# Design review: a minibinder against a bacterial GIY-YIG domain-containing protein

The starting design was a 67-residue minibinder that laid two helices against a bacterial GIY-YIG domain-containing protein.

Target sequence: MAAEAAPVAAKGARRPREKRHHHHVYVVELADQVWNEPRFRKANPDYRLGMPFVYVGMTGLDPDLRFDKHKAGIQANRFVFDYGLRLLPRLYEVYNPMPYEAAREMEVELAIGLREAGYGVWQA

Starting binder: MTEREILELLLRTVRQLLRRARAAARRHRRAAGGAQTPAAREQDRRDAATDAFHEQSIRILEQLLAQ

The two are predicted to dock like this:
Amino acid sequence: MAAEAAPVAAKGARRPREKRHHHHVYVVELADQVWNEPRFRKANPDYRLGMPFVYVGMTGLDPDLRFDKHKAGIQANRFVFDYGLRLLPRLYEVYNPMPYEAAREMEVELAIGLREAGYGVWQA
Amino acid sequence: MTEREILELLLRTVRQLLRRARAAARRHRRAAGGAQTPAAREQDRRDAATDAFHEQSIRILEQLLAQ
């Protein structure tokens, strides 16, 4: 019998839909080769060996669509174009969607938090 | 990182964001000096909405961690 209800946390742990909120923070995993870029290393003096490399961004689009645009070279960040592998939804989906001002600030704070955890980070 | 470690990172991150948002809101109120201009009222609405949004993110993350 698999009659256990979804945890109340799943029901209460979802952000209510808010149609006015259209912005998303997102995180892209970058290939290890990005560490060969001097500007990337300079931005990450506290990088801890073995931690992932990521790009943190914000968009008014669905993150999947924004990532596809990066990979197609459309208004693309060069590190995402050259090194972007995949989105990492577990690092951001709980926050989305957001008001514009919240997304802008979260982009900054999430990048700081990931660097403090030892990630190599490029912030938009 | 484990799922729990990720959630803890996310919770720490949004708590810092809320602290910064509240500090900014205090600066905005000080800058307005008690004035109730349309601009000051709009800023108060924005600050309150930001606060409520982050509070909800914290509640979600706390619930996920409590499971």

On binder helix 1, I6, L9, L10, T13, V14 and L17 covered a helical target surface including L91, Y95, M106, L110 and L114. Binder E3 and R20 flanked this strip, forming salt bridges with target R90 and E109, respectively. On helix 2, F53 lay against the target's P97–P99 loop, while I60 and L61 met target V94.

All structures and binding effects here were computed, and none was tested experimentally.

## L10Y, R20E and H54Q

L10Y, R20E and H54Q in the binder produced far looser predicted binding than the starting design, which remained the baseline. L10 had touched target L91 and Y95, and binder R20 had paired with target E109. Charge reversal may have introduced repulsion, but the mutant could not be placed reliably.

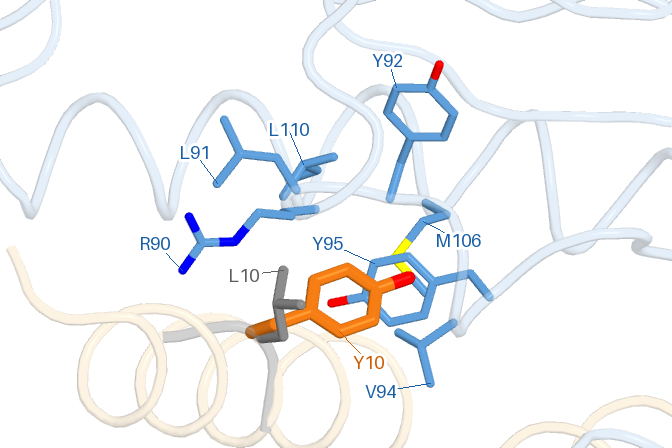
L10Y overlaid on the earlier pose near target L91 and Y95, with the old side chain gray, the new one orange and target residues blue. Throughout, dashed lines are the polar contacts of just the one model drawn; only those that persist from model to model count as bonds in the text.

## I6W, L17H and F53H

For the I6W, L17H and F53H mutant, the computed result was a large loss of binding. The original side chains had rested on target L91, M106 and the P97–P99 loop, respectively. No dependable pose emerged to show which replacement mattered.

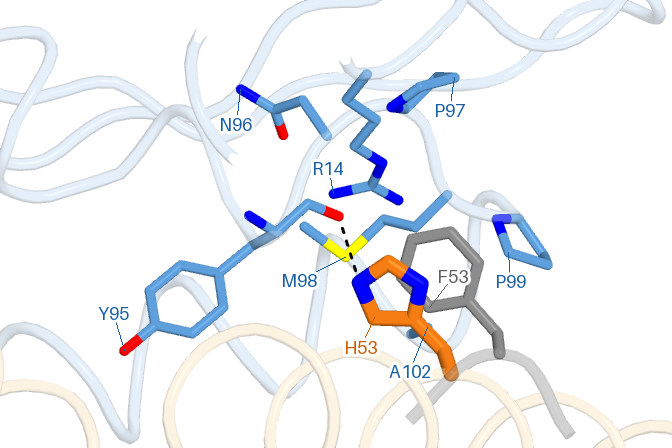
F53H beside target P97, M98 and P99.

## L10A, L17F and I60V

Modeling suggested that L10A, L17F and I60V greatly hindered recognition of the target. They shortened the side chains facing target Y95 and V94 and enlarged the one facing target M106. The fit may have suffered, though the new arrangement was uncertain.

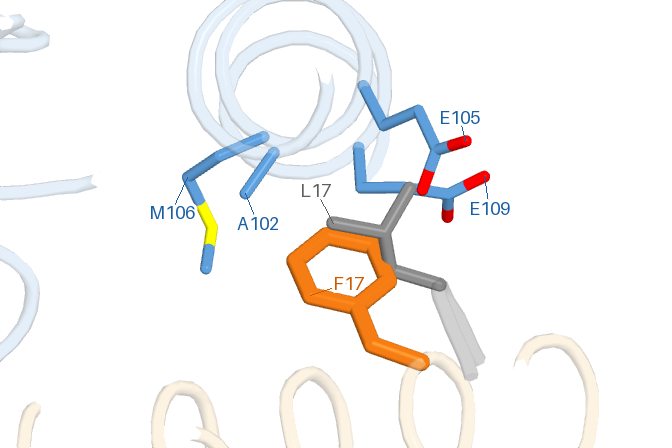
L17F beside target E105, M106 and E109.

## E3D, L10V and R46K

The binder bearing E3D, L10V and R46K was predicted to engage the target more tightly, and became the baseline. V10 still met target L91 and Y95 but lost the backbone hydrogen bond to the latter. D3 only grazed target R90, and K46 had no consistent partner. Although T13 gained contact with target M106, the contacts did not clearly explain the improvement.

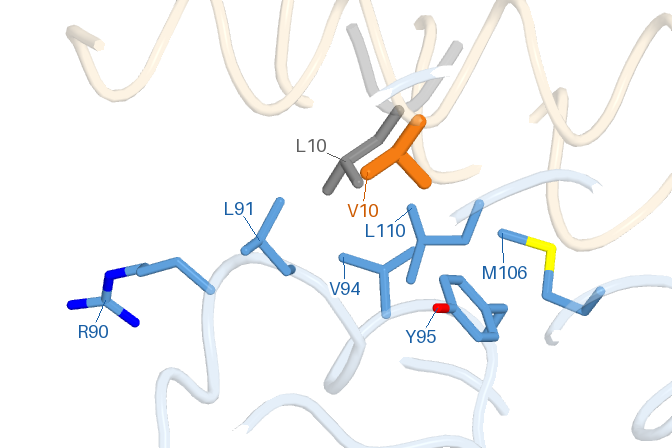
L10V beside target L91 and Y95.

## I6Q, V14W and R20H

I6Q, V14W and R20H produced much looser modeled binding than the baseline, with no trustworthy placement. Tryptophan may have been too large where V14 had met target M106, and histidine was unlikely to preserve binder R20's salt bridge with target E109.

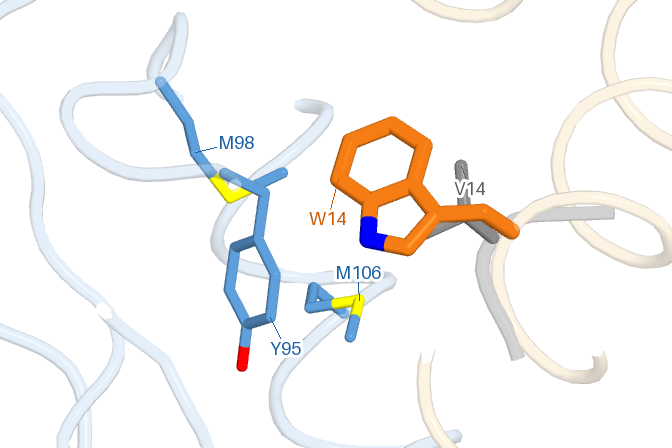
V14W overlaid on the earlier pose near target Y95, M98 and M106.

## F53S

For F53S, the predicted result was a gain in binding, and the mutation was carried forward. Phenylalanine had lain against target R15, H21, M98 and P99, a region that serine only brushed. The binder shifted, bringing L9 onto target G113, Q16 into a hydrogen bond with target E109, and E42 into a salt bridge with target R20. Removing the ring may have let both helices settle more favorably.

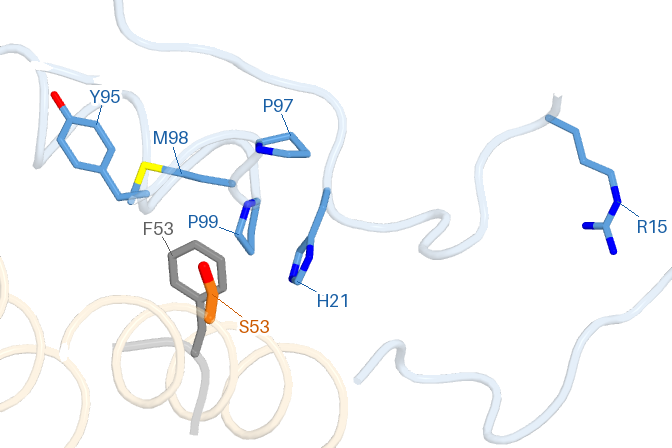
F53S near target R15, H21, M98 and P99.

## H54R

The model suggested that H54R left recognition essentially unchanged, so it was not kept. Histidine had skimmed target M98 and A102, whereas arginine formed a salt bridge with target E105. The cost of desolvating the charges may have offset their attraction.

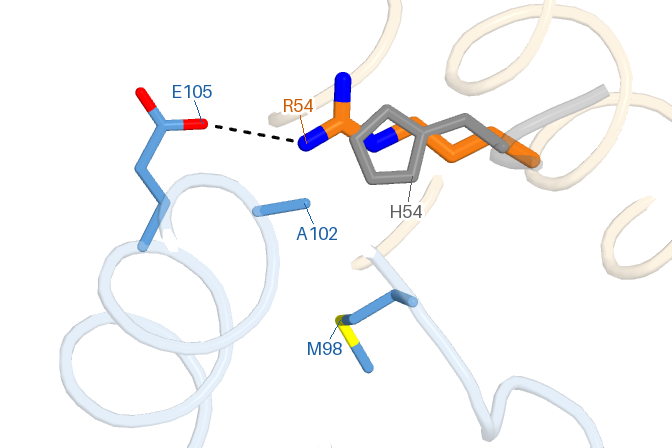
H54R near target M98, A102 and E105.

## L17F

The binder bearing L17F alone was predicted to engage far less tightly than the baseline. Like leucine, phenylalanine contacted target E105, M106 and E109. Elsewhere on helix 1, I6 and V10 gained contacts, but L9 lost target L114 and T13 lost target M106, suggesting that the rigid ring disturbed how the helix sat.

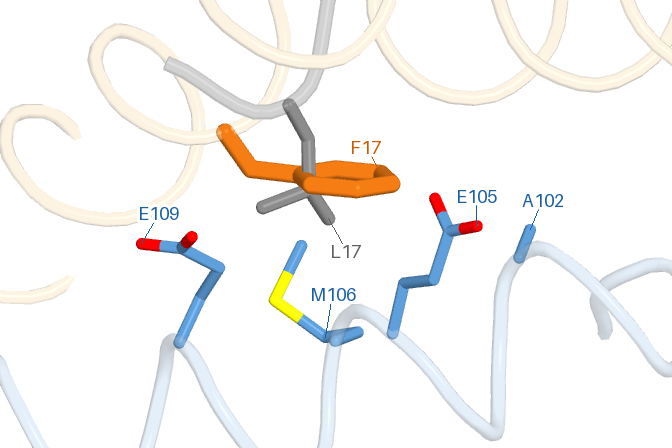
L17F among target A102, E105, M106 and E109.

## K46R, A49S and S57R

K46R, A49S and S57R produced far looser computed binding, leaving the pose unresolved. K46 and A49 had scarcely reached the target, while S57 sat against target Y95. Crowding by R57 was plausible, although this mutant did not isolate it.

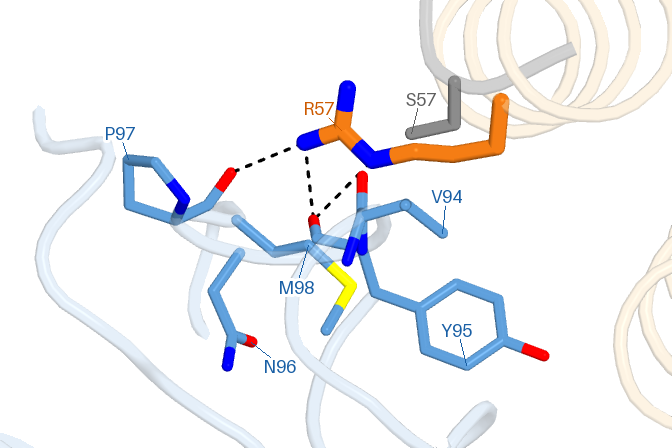
S57R beside target Y95, P97 and M98.

## T13R

For T13R, the modeled result was a loss of binding relative to the baseline. Arginine gave up threonine's contact with target M106 and formed salt bridges with target E109 and E116, while Q16 lost its hydrogen bond to target E109. The new charge pairs apparently did not repay what they displaced.

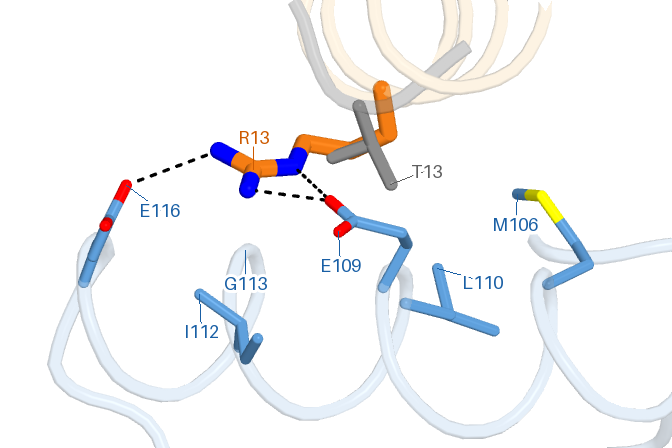
T13R near target M106, E109 and E116.

## M1I, L9H and T50F

Modeling suggested that M1I, L9H and T50F severely hindered recognition. M1 had touched target Y119, L9 had covered target G113 and L114, and T50 had lain near target P99. Polar histidine may have suited the leucine's site poorly, but without a credible pose the cause stayed open.

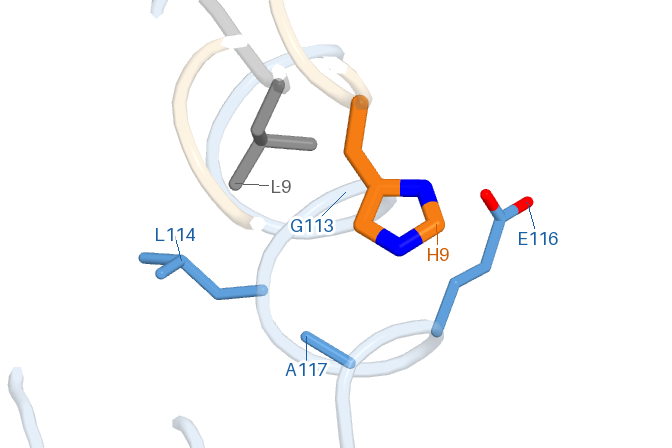
L9H near target G113, L114 and A117.

## V10L, T13L and V14A

The binder bearing V10L, T13L and V14A was predicted to engage more tightly, and became the baseline. L10 regained target L91 and the backbone hydrogen bond to target Y95. L13 added target L110 to threonine's contacts, while A14 largely withdrew from target M106. K46 also paired with target E101. Fuller hydrophobic coverage probably helped, though no single mutation could be credited.

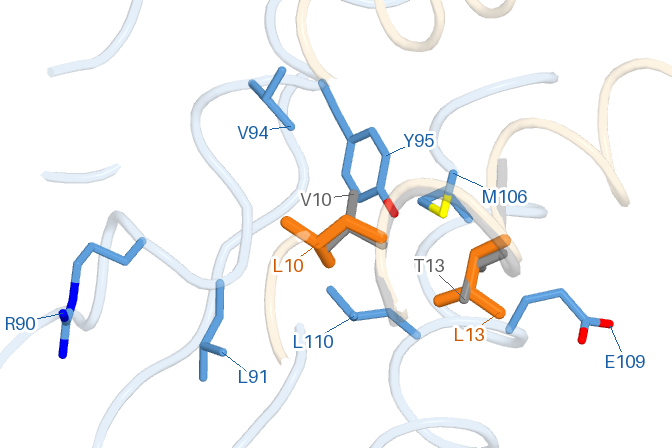
V10L and T13L against target L91, Y95, M106 and L110.

## I6E, L10Q and A49Y

I6E, L10Q and A49Y produced looser predicted binding. E6 formed a salt bridge with target R90, and Q10 hydrogen-bonded to the target backbone at R90 and L91. Y49 touched target H21 but lost alanine's packing against target R20 and P99. That loss, or burying polar groups against target L91, may have outweighed the new bonds.

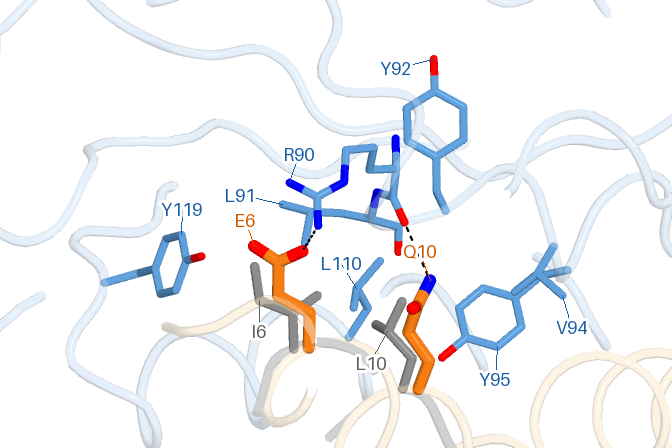
L10Q and I6E near target R90, L91 and Y95.

## S57R

For S57R alone, the computed result was a large loss of binding. Arginine kept serine's contact with target Y95, reached target M98 and hydrogen-bonded to the nearby target backbone, while S53 lost target P99. The contacts did not readily explain so large a drop, though confining a bulky charged group may have been costly.

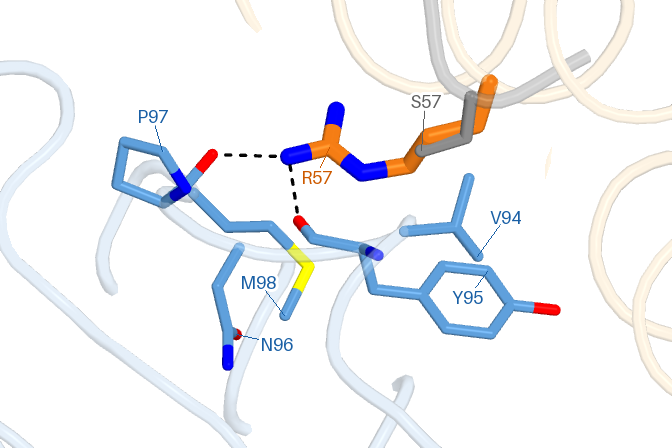
S57R against target Y95, N96, P97 and M98.

## L17R, K46H and A49H

The model suggested that L17R, K46H and A49H strongly hindered recognition. R17 gained a salt bridge with target E105, but H46 lost the one with target E101, and H49 lost the backbone hydrogen bond to target H21. Contacts made by binder L13, S53 and S57 also disappeared, suggesting a poorer fit along both helices.

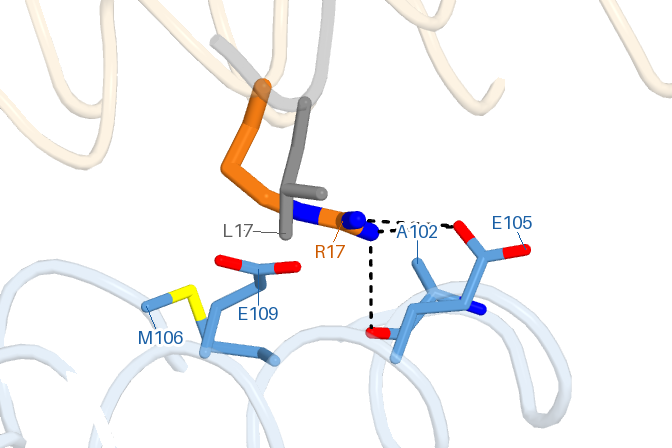
L17R near target E105, M106 and E109.

## I60L

The binder bearing I60L was predicted to engage about as tightly as the baseline, which stayed in place. Both side chains rested on target V94, consistent with a site that accepted either aliphatic shape.

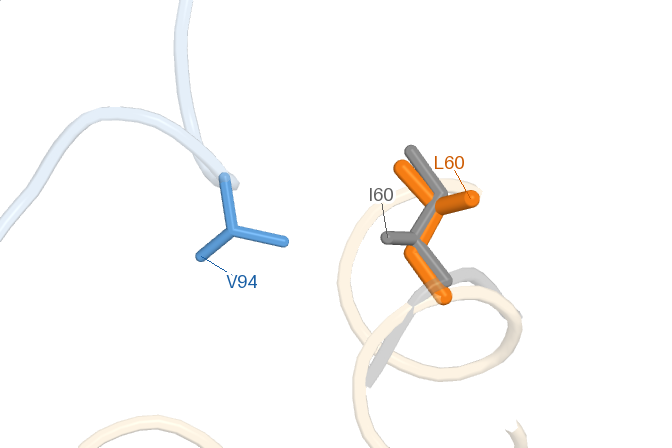
I60L beside target V94.

## L13V, S53L and H54F

L13V, S53L and H54F produced looser modeled binding. The shorter V13 no longer reached target M106, while L53 met target M98 and F54 met target A102 and M106. The added bulk on helix 2 apparently did not compensate, and K46's salt bridge with target E101 was lost too.

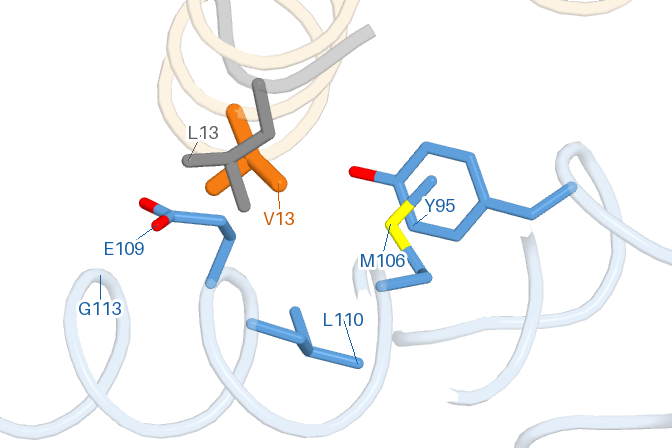
L13V near target M106, E109 and L110.

## L13N, T50I and S57F

For L13N, T50I and S57F, the predicted result was a large loss of binding. N13 lost target M106 and L110, although I50 settled on target P99 and A102, and F57 added target M98 and M106. Polarity at binder position 13 or bulk at 57 could have been responsible.

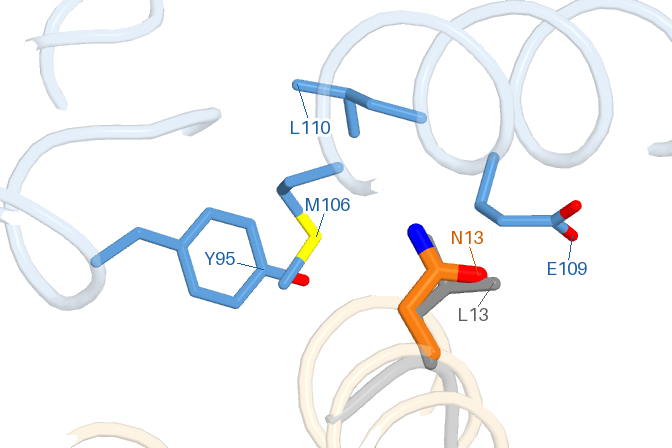
L13N near target Y95, M106, E109 and L110.

## The final design

The best design overall came from the V10L, T13L and V14A mutant: MTDREILELLLRLARQLLRRARAAARRHRRAAGGAQTPAAREQDRKDAATDASHEQSIRILEQLLAQ

It differed from the start by E3D, T13L, V14A, R46K and F53S, with L10 restored. Its predicted binding was far better than the starting design's, and its interface was modeled with confidence.

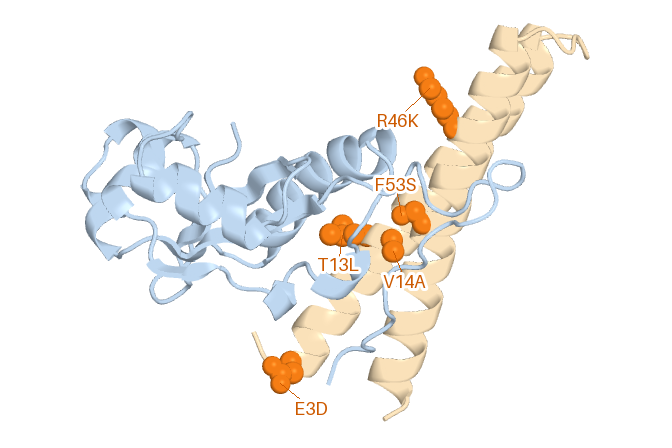
The final complex, with the target pale blue, the binder pale orange and side chains that differ from the start as orange spheres.

## What this target wants from a binder

The predictions favored an aliphatic strip on helix 1, with I6, L9, L10, L13 and L17 lying along the target surface around L91, Y95, M106 and L110. Leucine was preferred to phenylalanine at binder position 17, and every mutant replacing L13 fared worse, though always alongside other mutations. Around this strip, binder D3 paired with target R90, binder Q16 and R20 with target E109, binder E42 with target R20, and binder K46 with target E101.

On helix 2, the predictions favored small side chains facing the target's Y95–P99 stretch: serine at 53 and 57 and, less certainly, alanine at 49. Either isoleucine or leucine served at 60. They argued against arginine at 13 or 57, and against trading close nonpolar packing for extra salt bridges or hydrogen bonds.